Side-chain swaps in a nanobody against a Mycolicibacterium acyltransferase

The most distinctive residue at this site on the Mycolicibacterium acyltransferase is a loop aspartate followed by an isoleucine and two prolines, which puts a negative charge right beside a nonpolar ledge. All structures and binding outcomes described here are computed rather than measured.

Target sequence: MRWILMRVRVKDMQAPPFWIGQGFQLHVGPNAKLRGCNHLFIDRYNDWRIEGELIVGDNVRFAPKATLSVHSKVVLGDNSQFAECVSIHDNTHLGAENDVPFHFRPRDAAPIIVGQNVWVGAKATILMGVTIGDNVVVAANAVVTKDIPPGVIVGGVPARIIGKTVKEADPTAG

Starting nanobody: QVQLVESGGGLVQAGGSLRLSCAASGSDLELYMMGWYRQAPGKQRELVAAIFSKGSTHYADSVKGRFTLSRDNAKNTVYLQMNSLKPEDTAVYYCNVRTVKKYWGQGTQVTVSS

Structure prediction before any mutation:
Amino acid sequence: MRWILMRVRVKDMQAPPFWIGQGFQLHVGPNAKLRGCNHLFIDRYNDWRIEGELIVGDNVRFAPKATLSVHSKVVLGDNSQFAECVSIHDNTHLGAENDVPFHFRPRDAAPIIVGQNVWVGAKATILMGVTIGDNVVVAANAVVTKDIPPGVIVGGVPARIIGKTVKEADPTAG
Amino acid sequence: QVQLVESGGGLVQAGGSLRLSCAASGSDLELYMMGWYRQAPGKQRELVAAIFSKGSTHYADSVKGRFTLSRDNAKNTVYLQMNSLKPEDTAVYYCNVRTVKKYWGQGTQVTVSS
């Protein structure tokens, strides 16, 4: 049932999701655009709210309890993995209305772009407007607030470069 | 769907300068990271510089301070200004854009003579 509803709403899906776990909560807004999602693995208790555009590359995996909120655009590259309790939110309530309580303020949103072969550690958070390059590792509990170049390891709050996943020569060729 | 055309390569004396251009065609390209890679004979392709949609840049250690990457989102074009060129910079330079997939240009040869 869950994956059938997802197939009806996802454009360009060429193969069913590999797995959709128990308790997956999916909200698809009236203007949402969902694309790709081939060989997608979604473990139990994921919670996805899609109001904008979501593009998922091939062979992407979500461990349990990940939260995805898309109001502008989120792109997830091929072979990327999101560990337990990861949060991806391309939006916030910090709009410019100073005299308005936060929950009444308009949403501000900016695209999140995640490259291929990215590993996002458990409980990490990716915030709006961030681009993450290919072959990046985001350490557990990190909060990513700024763009991340390819081939590095980031950690901390806010996340910063703490190592490399590849030498200066990047073997990724298309 | 995405096409990339590099230009500006050539032969230059050590200490000289070149400016590479990469024109991209496709939709929504201003949202994506673009960059330059290079490959010398017998070597692996390596990252030279990347520029993000909002203009922040990243450079390989071997080119920091000598190369400057810039981007014109209205034209979907990136420019690599290469100064103080060394023979070690001799390579084929490839433009790249990273969407859901990676796209590459055909490459432009840069040769730095002693």

Numbering is sequential along each chain and follows no antibody scheme. The aspartate is target D147, and the ledge is target I148, P149 and P150. Each candidate is built from, and compared with, the best design so far, called the parent. Swaps are always in the nanobody, and target residues are marked as such.

1. Y32F with F52L ranks far lower than the starting design. In the parent, Y32 in CDR1 rests against target I113, and F52 in CDR2 lies across target T131, D147, I148 and P149. The swaps remove a hydroxyl from one and a flat ring from the other. Leucine may cover that broad patch poorly, but the candidate has no reliable predicted placement, and neither swap can be blamed alone.

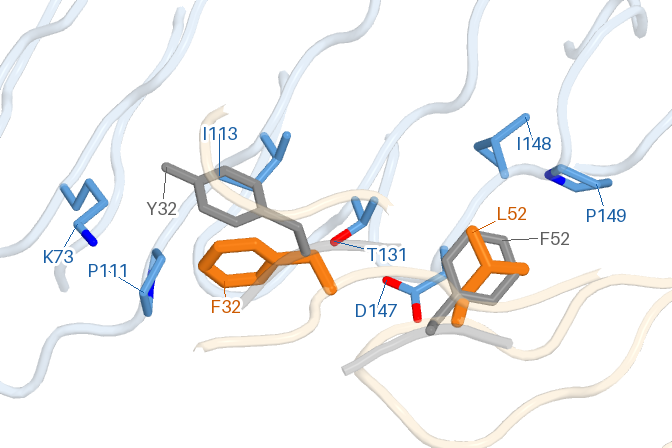
F52L and Y32F near target I113, T131, D147 and P149, with old side chains in gray, new ones in orange and target residues in blue. Dashes in these pictures mark polar contacts in a single prediction; only those that persist from model to model count as bonds in the text.

2. With K54L and V100W, predicted affinity falls sharply. K54 in CDR2 donates a hydrogen bond to the backbone of target G129, which a leucine side chain cannot do. V100 in CDR3 only grazes the surface around target I55, V75 and D78, where tryptophan may be too bulky. Both explanations are inferences, since the new binding geometry is uncertain.

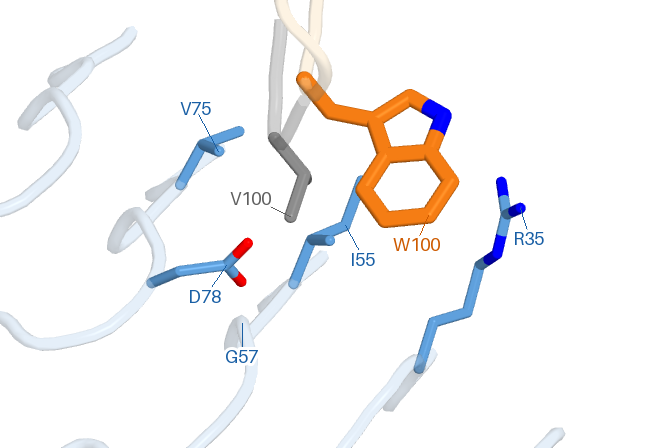
V100W beside target I55, G57, V75 and D78.

3. The candidate carrying M33V and R98L ranks lower. M33 in CDR1 reaches target P150, whereas the shorter valine only skims target T131. In CDR3, R98 lies against target Q116 and forms a salt bridge with target D134, and leucine trades both for contact with target G115. The nanobody shifts, pairing its E30 with target K73 and bringing Y32 to target V75 and Q44 to target K167, but these gains apparently fall short of the losses.

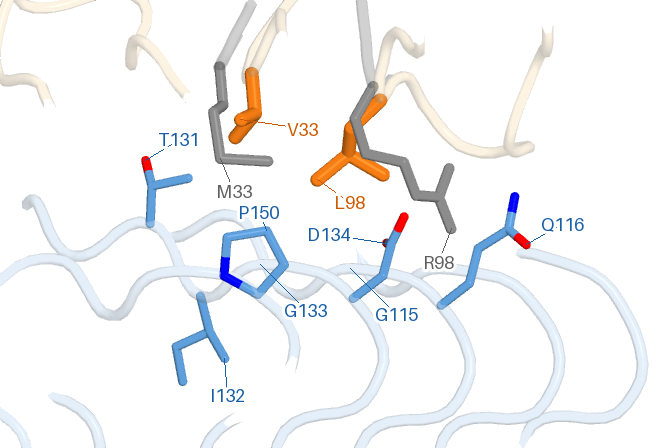
R98L and M33V with target G115, Q116, T131, D134 and P150.

4. Together, D28S, Y32F, M33Q and K102R are predicted to destabilize the complex greatly. In the parent, D28 makes glancing contact with target K73, Y32 and M33 meet target I113 and P150, and K102 in CDR3 forms a salt bridge with target D134. Arginine keeps the charge but changes its shape, while glutamine puts a polar amide at a nonpolar contact. No dependable structure emerges to show which matters.

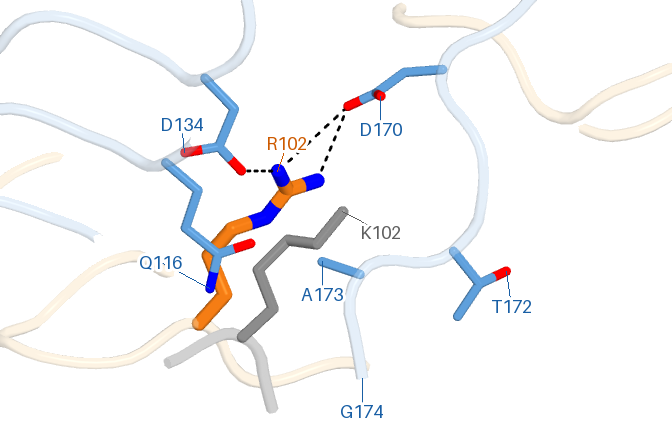
K102R near target Q116, D134 and D170.

5. Combining L31V, F52Y, R98K and V100W makes predicted affinity fall steeply. Valine shortens the CDR1 side chain that touches target K73, tyrosine adds a hydroxyl at the ledge, and lysine offers target D134 fewer hydrogen-bond donors than arginine. Tryptophan at 100 recurs from candidate 2, which makes it a suspect, although it is never tested alone and this complex cannot be modelled with confidence.

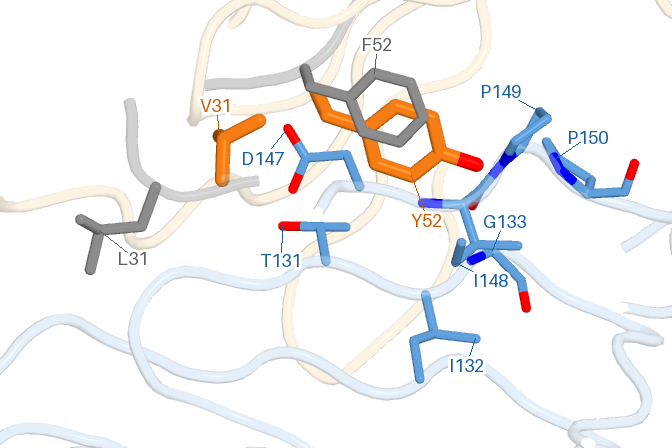
F52Y and L31V, overlaid on the parent's pose, with target T131, D147, I148 and P149.

6. Y32T, K54Y, H58F and R98Y give a candidate that ranks much lower. The swaps remove the ring that meets target I113, the amine that bonds to target G129 and the charge that pairs with target D134. They also alter the CDR2 ring resting on target P149. Disturbing so many contacts at once plausibly explains why the nanobody finds no convincing position.

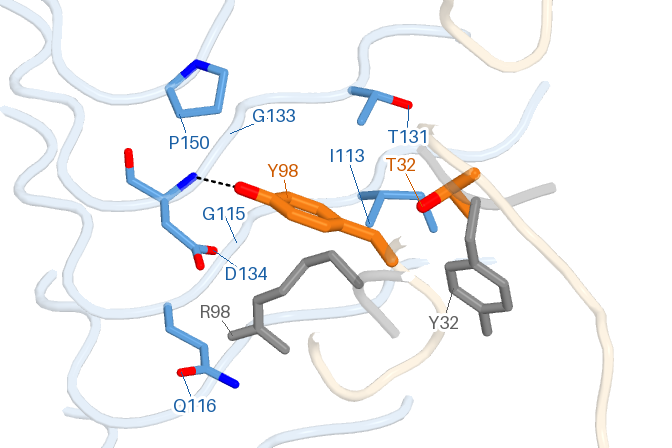
R98Y and Y32T among target I113, Q116, D134 and P150.

7. R98Y plus K102S leaves predicted affinity about unchanged. Both salt bridges to target D134 disappear, but Y98 lies against target D134 and P150, and S102 hydrogen-bonds to target Q116 and D134. Elsewhere, K54 gains a salt bridge to target D147 as S56 loses its bond there, and V100 makes a backbone-to-backbone hydrogen bond with target D78. Neutral partners for target D134 therefore seem workable, although the starting design remains the parent.

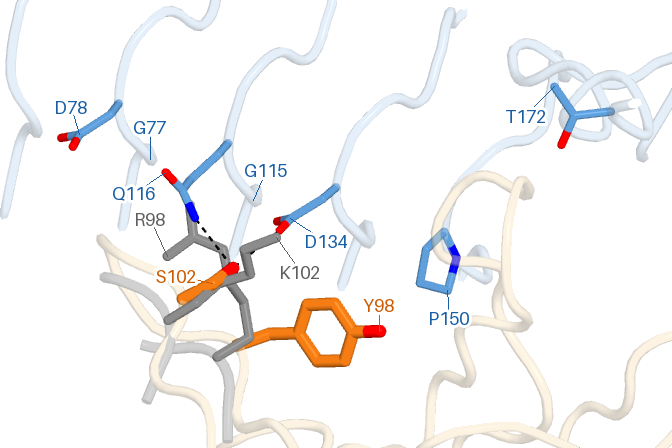
R98Y and K102S with target D78, Q116, D134 and P150.

8. D28I with S56N ranks higher. I28 gives up the faint contact of D28 with target K73 and finds no lasting partner, while N56 in CDR2 hydrogen-bonds to target D147 as serine does in the parent. These local contacts do little to explain the gain, which may come from a shift in pose. E30 now forms a salt bridge with target K73, K54 forms one with target D147, and K102 bonds to target Q116. R98 loses its packing against target Q116 and D134 but keeps its salt bridge. Both swaps carry forward into the new parent.

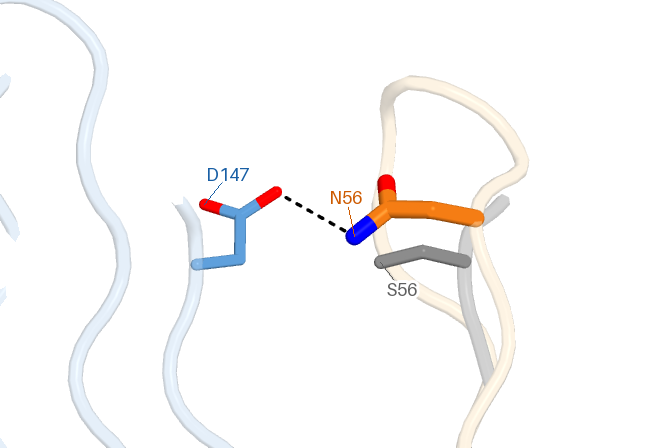
S56N next to target D147.

9. K54T and K101Y are predicted to destabilize the complex severely. The long lysine at 54 reaches both the backbone of target G129 and the carboxylate of target D147, whereas threonine manages only a hydrogen bond to the latter. Position 101 in CDR3 has no consistent contact before or after, so K54T looks the likelier cause. The pose also moves, placing E30 near the like charge of target E53 and separating L47, D61 and V100 from target P150, K164 and I55, respectively.

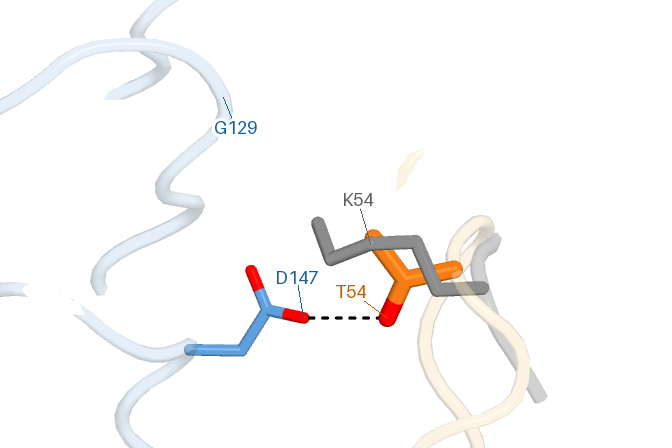
K54T with target G129 and D147.

10. With M33I, S53K, R98L and K102S, predicted affinity rises. Position 33 moves from target P150 to T131, while position 53 stays without a regular partner. L98 settles against target G115, giving up arginine's contacts with target I113 and D134. S102 replaces the salt bridge to target D134 with a hydrogen bond and lies against target Q116. As the nanobody shifts, Y32 bonds to target K73 and K101 pairs with target D78, while framework L47 and D61 lose their contacts and V100 leaves target V75. R98L also appears in the lower-ranking candidate 3, so the benefit probably depends on the combination. All four swaps carry forward.

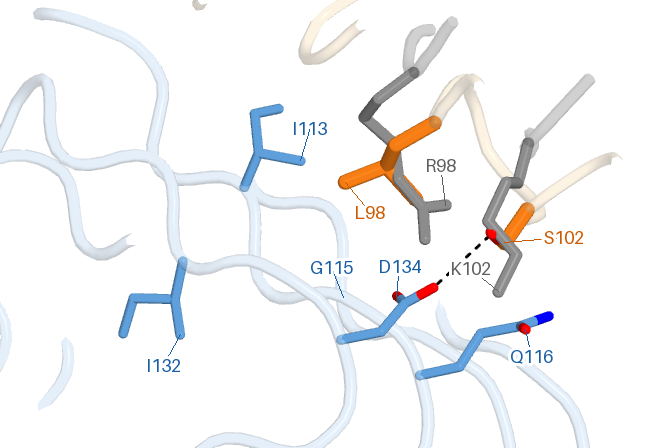
R98L and K102S near target I113, G115, Q116 and D134.

11. The pair L98G and S102L ranks far lower than this new parent. Glycine has no side chain to lay against target G115, and that contact vanishes. L102 still touches target Q116 but cannot hydrogen-bond to target D134. Lost packing, a more flexible CDR3 and a carboxylate deprived of its donor could all contribute.

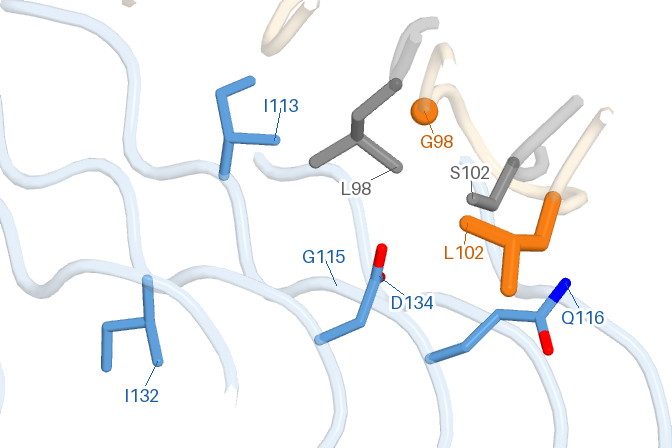
S102L and L98G beside target G115, Q116 and D134.

12. H58F combined with S102N makes predicted affinity fall a long way. F58 meets target P149 just as histidine does, and N102 keeps the hydrogen bond to target D134, though it loses serine's contact with target Q116. The larger amide may fit less snugly, but such modest contact changes do not explain the size of the drop.

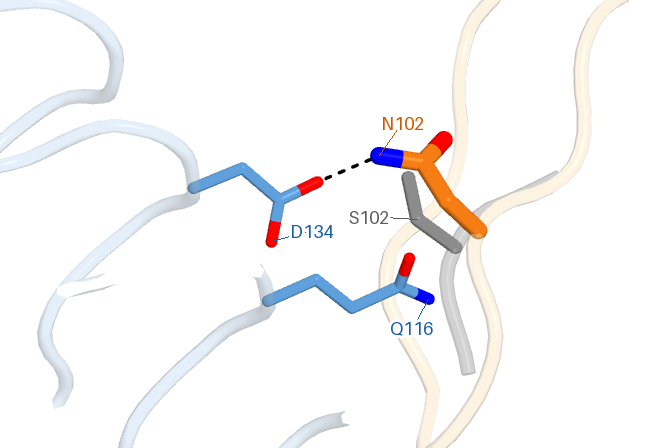
S102N with target Q116 and D134.

13. N56F, V100I, K101R and S102K are together predicted to destabilize the complex strongly. Phenylalanine cannot reproduce the hydrogen bond from N56 to target D147. The other swaps enlarge three consecutive CDR3 residues: V100 against target I55, K101 in salt bridges with target D58 and D78, and S102 by target Q116 and D134. Earlier parents accommodate lysine at 102, so any crowding there would depend on its surroundings, and the new pose is too uncertain to check.

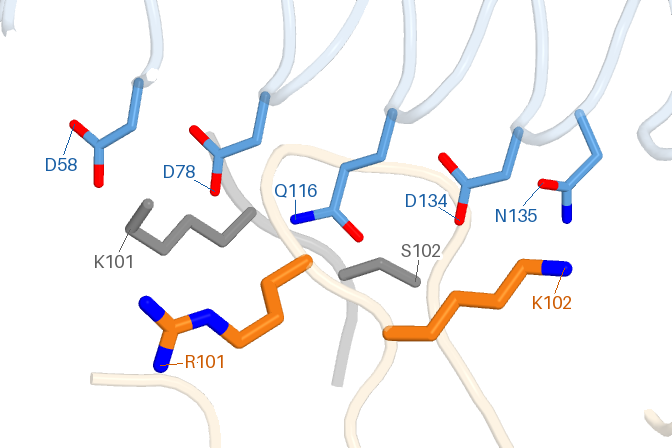
K101R and S102K, overlaid on the parent's pose, with target D58, D78, Q116 and D134.

14. A candidate with I33P and N56S ranks much lower. In the parent, I33 presses against target T131 and N56 bonds to target D147, but the candidate cannot be placed reliably. Proline removes a backbone NH and restricts the chain, so it may distort the end of CDR1. It is the stronger suspect, because serine at 56 is compatible with the starting interface.

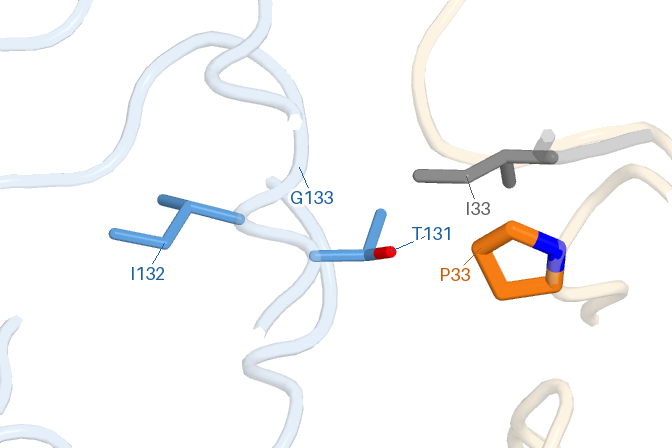
I33P beside target T131, I132 and G133.

15. K53L with N56S ranks about level with the parent, which is retained. Neither lysine nor leucine at 53 engages the target consistently, and S56 only brushes target D147 where asparagine makes a hydrogen bond. That bond appears dispensable here, which strengthens the case against proline in candidate 14.

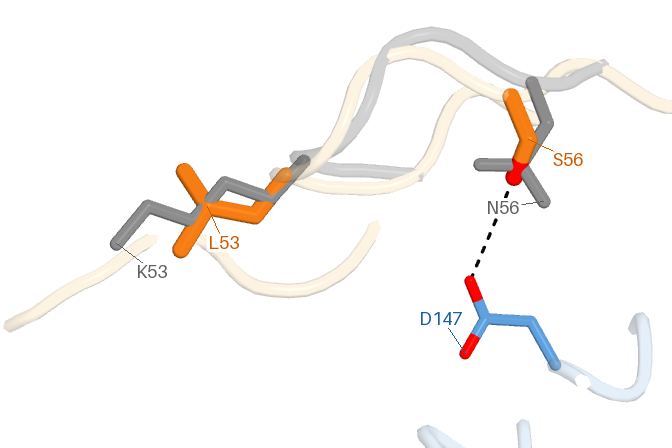
N56S and K53L with target D147.

16. With F52M and S102H, predicted affinity falls heavily. Methionine replaces the rigid ring spanning target T131, D147, I148 and P149 with a flexible chain, and histidine puts a ring where serine fits against target Q116 and D134. Either could spoil the fit, and there is no trustworthy model of the complex to separate them.

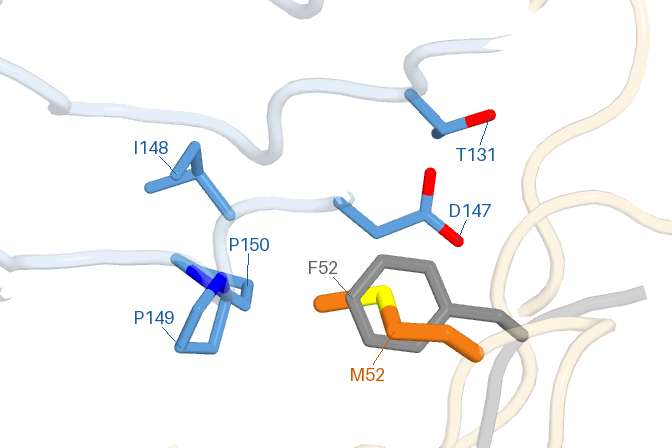
F52M against target T131, D147, I148 and P149.

The best design overall is candidate 10, which carries D28I, M33I, S53K, S56N, R98L and K102S. It ranks far higher than the start, and its interface is predicted with confidence.

Final nanobody: QVQLVESGGGLVQAGGSLRLSCAASGSILELYIMGWYRQAPGKQRELVAAIFKKGNTHYADSVKGRFTLSRDNAKNTVYLQMNSLKPEDTAVYYCNVLTVKSYWGQGTQVTVSS

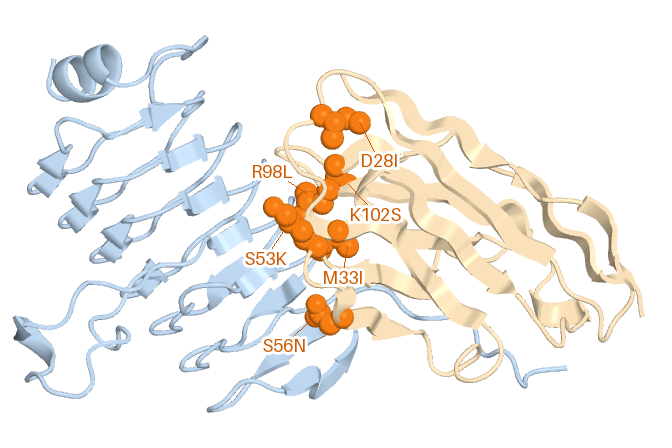
The whole final complex, with the target in pale blue, the nanobody in pale orange and side chains that differ from the start as orange spheres.

For this target, the predictions favor a CDR2 that serves both the aspartate and its ledge. That means phenylalanine at 52 across target T131 and D147 to P149, lysine at 54 reaching target G129 and D147, and histidine at 58 on target P149. Position 53 appears tolerant, and 56 can take asparagine or serine. In CDR1, the favored residues are tyrosine at 32, which meets target I113 and bonds to target K73, and isoleucine at 33 against target T131.

In CDR3, the preferred combination is leucine at 98 over target G115, a compact valine at 100 on target I55, lysine at 101 for target D58 and D78, and a small hydrogen-bonding serine at 102 for target D134. The predictions argue against replacing F52 or K54, and against proline at 33, glycine at 98, tryptophan at 100 or a larger residue at 102 in this final setting. Each of those warnings comes from swaps made in combination, so it is a lead to test singly.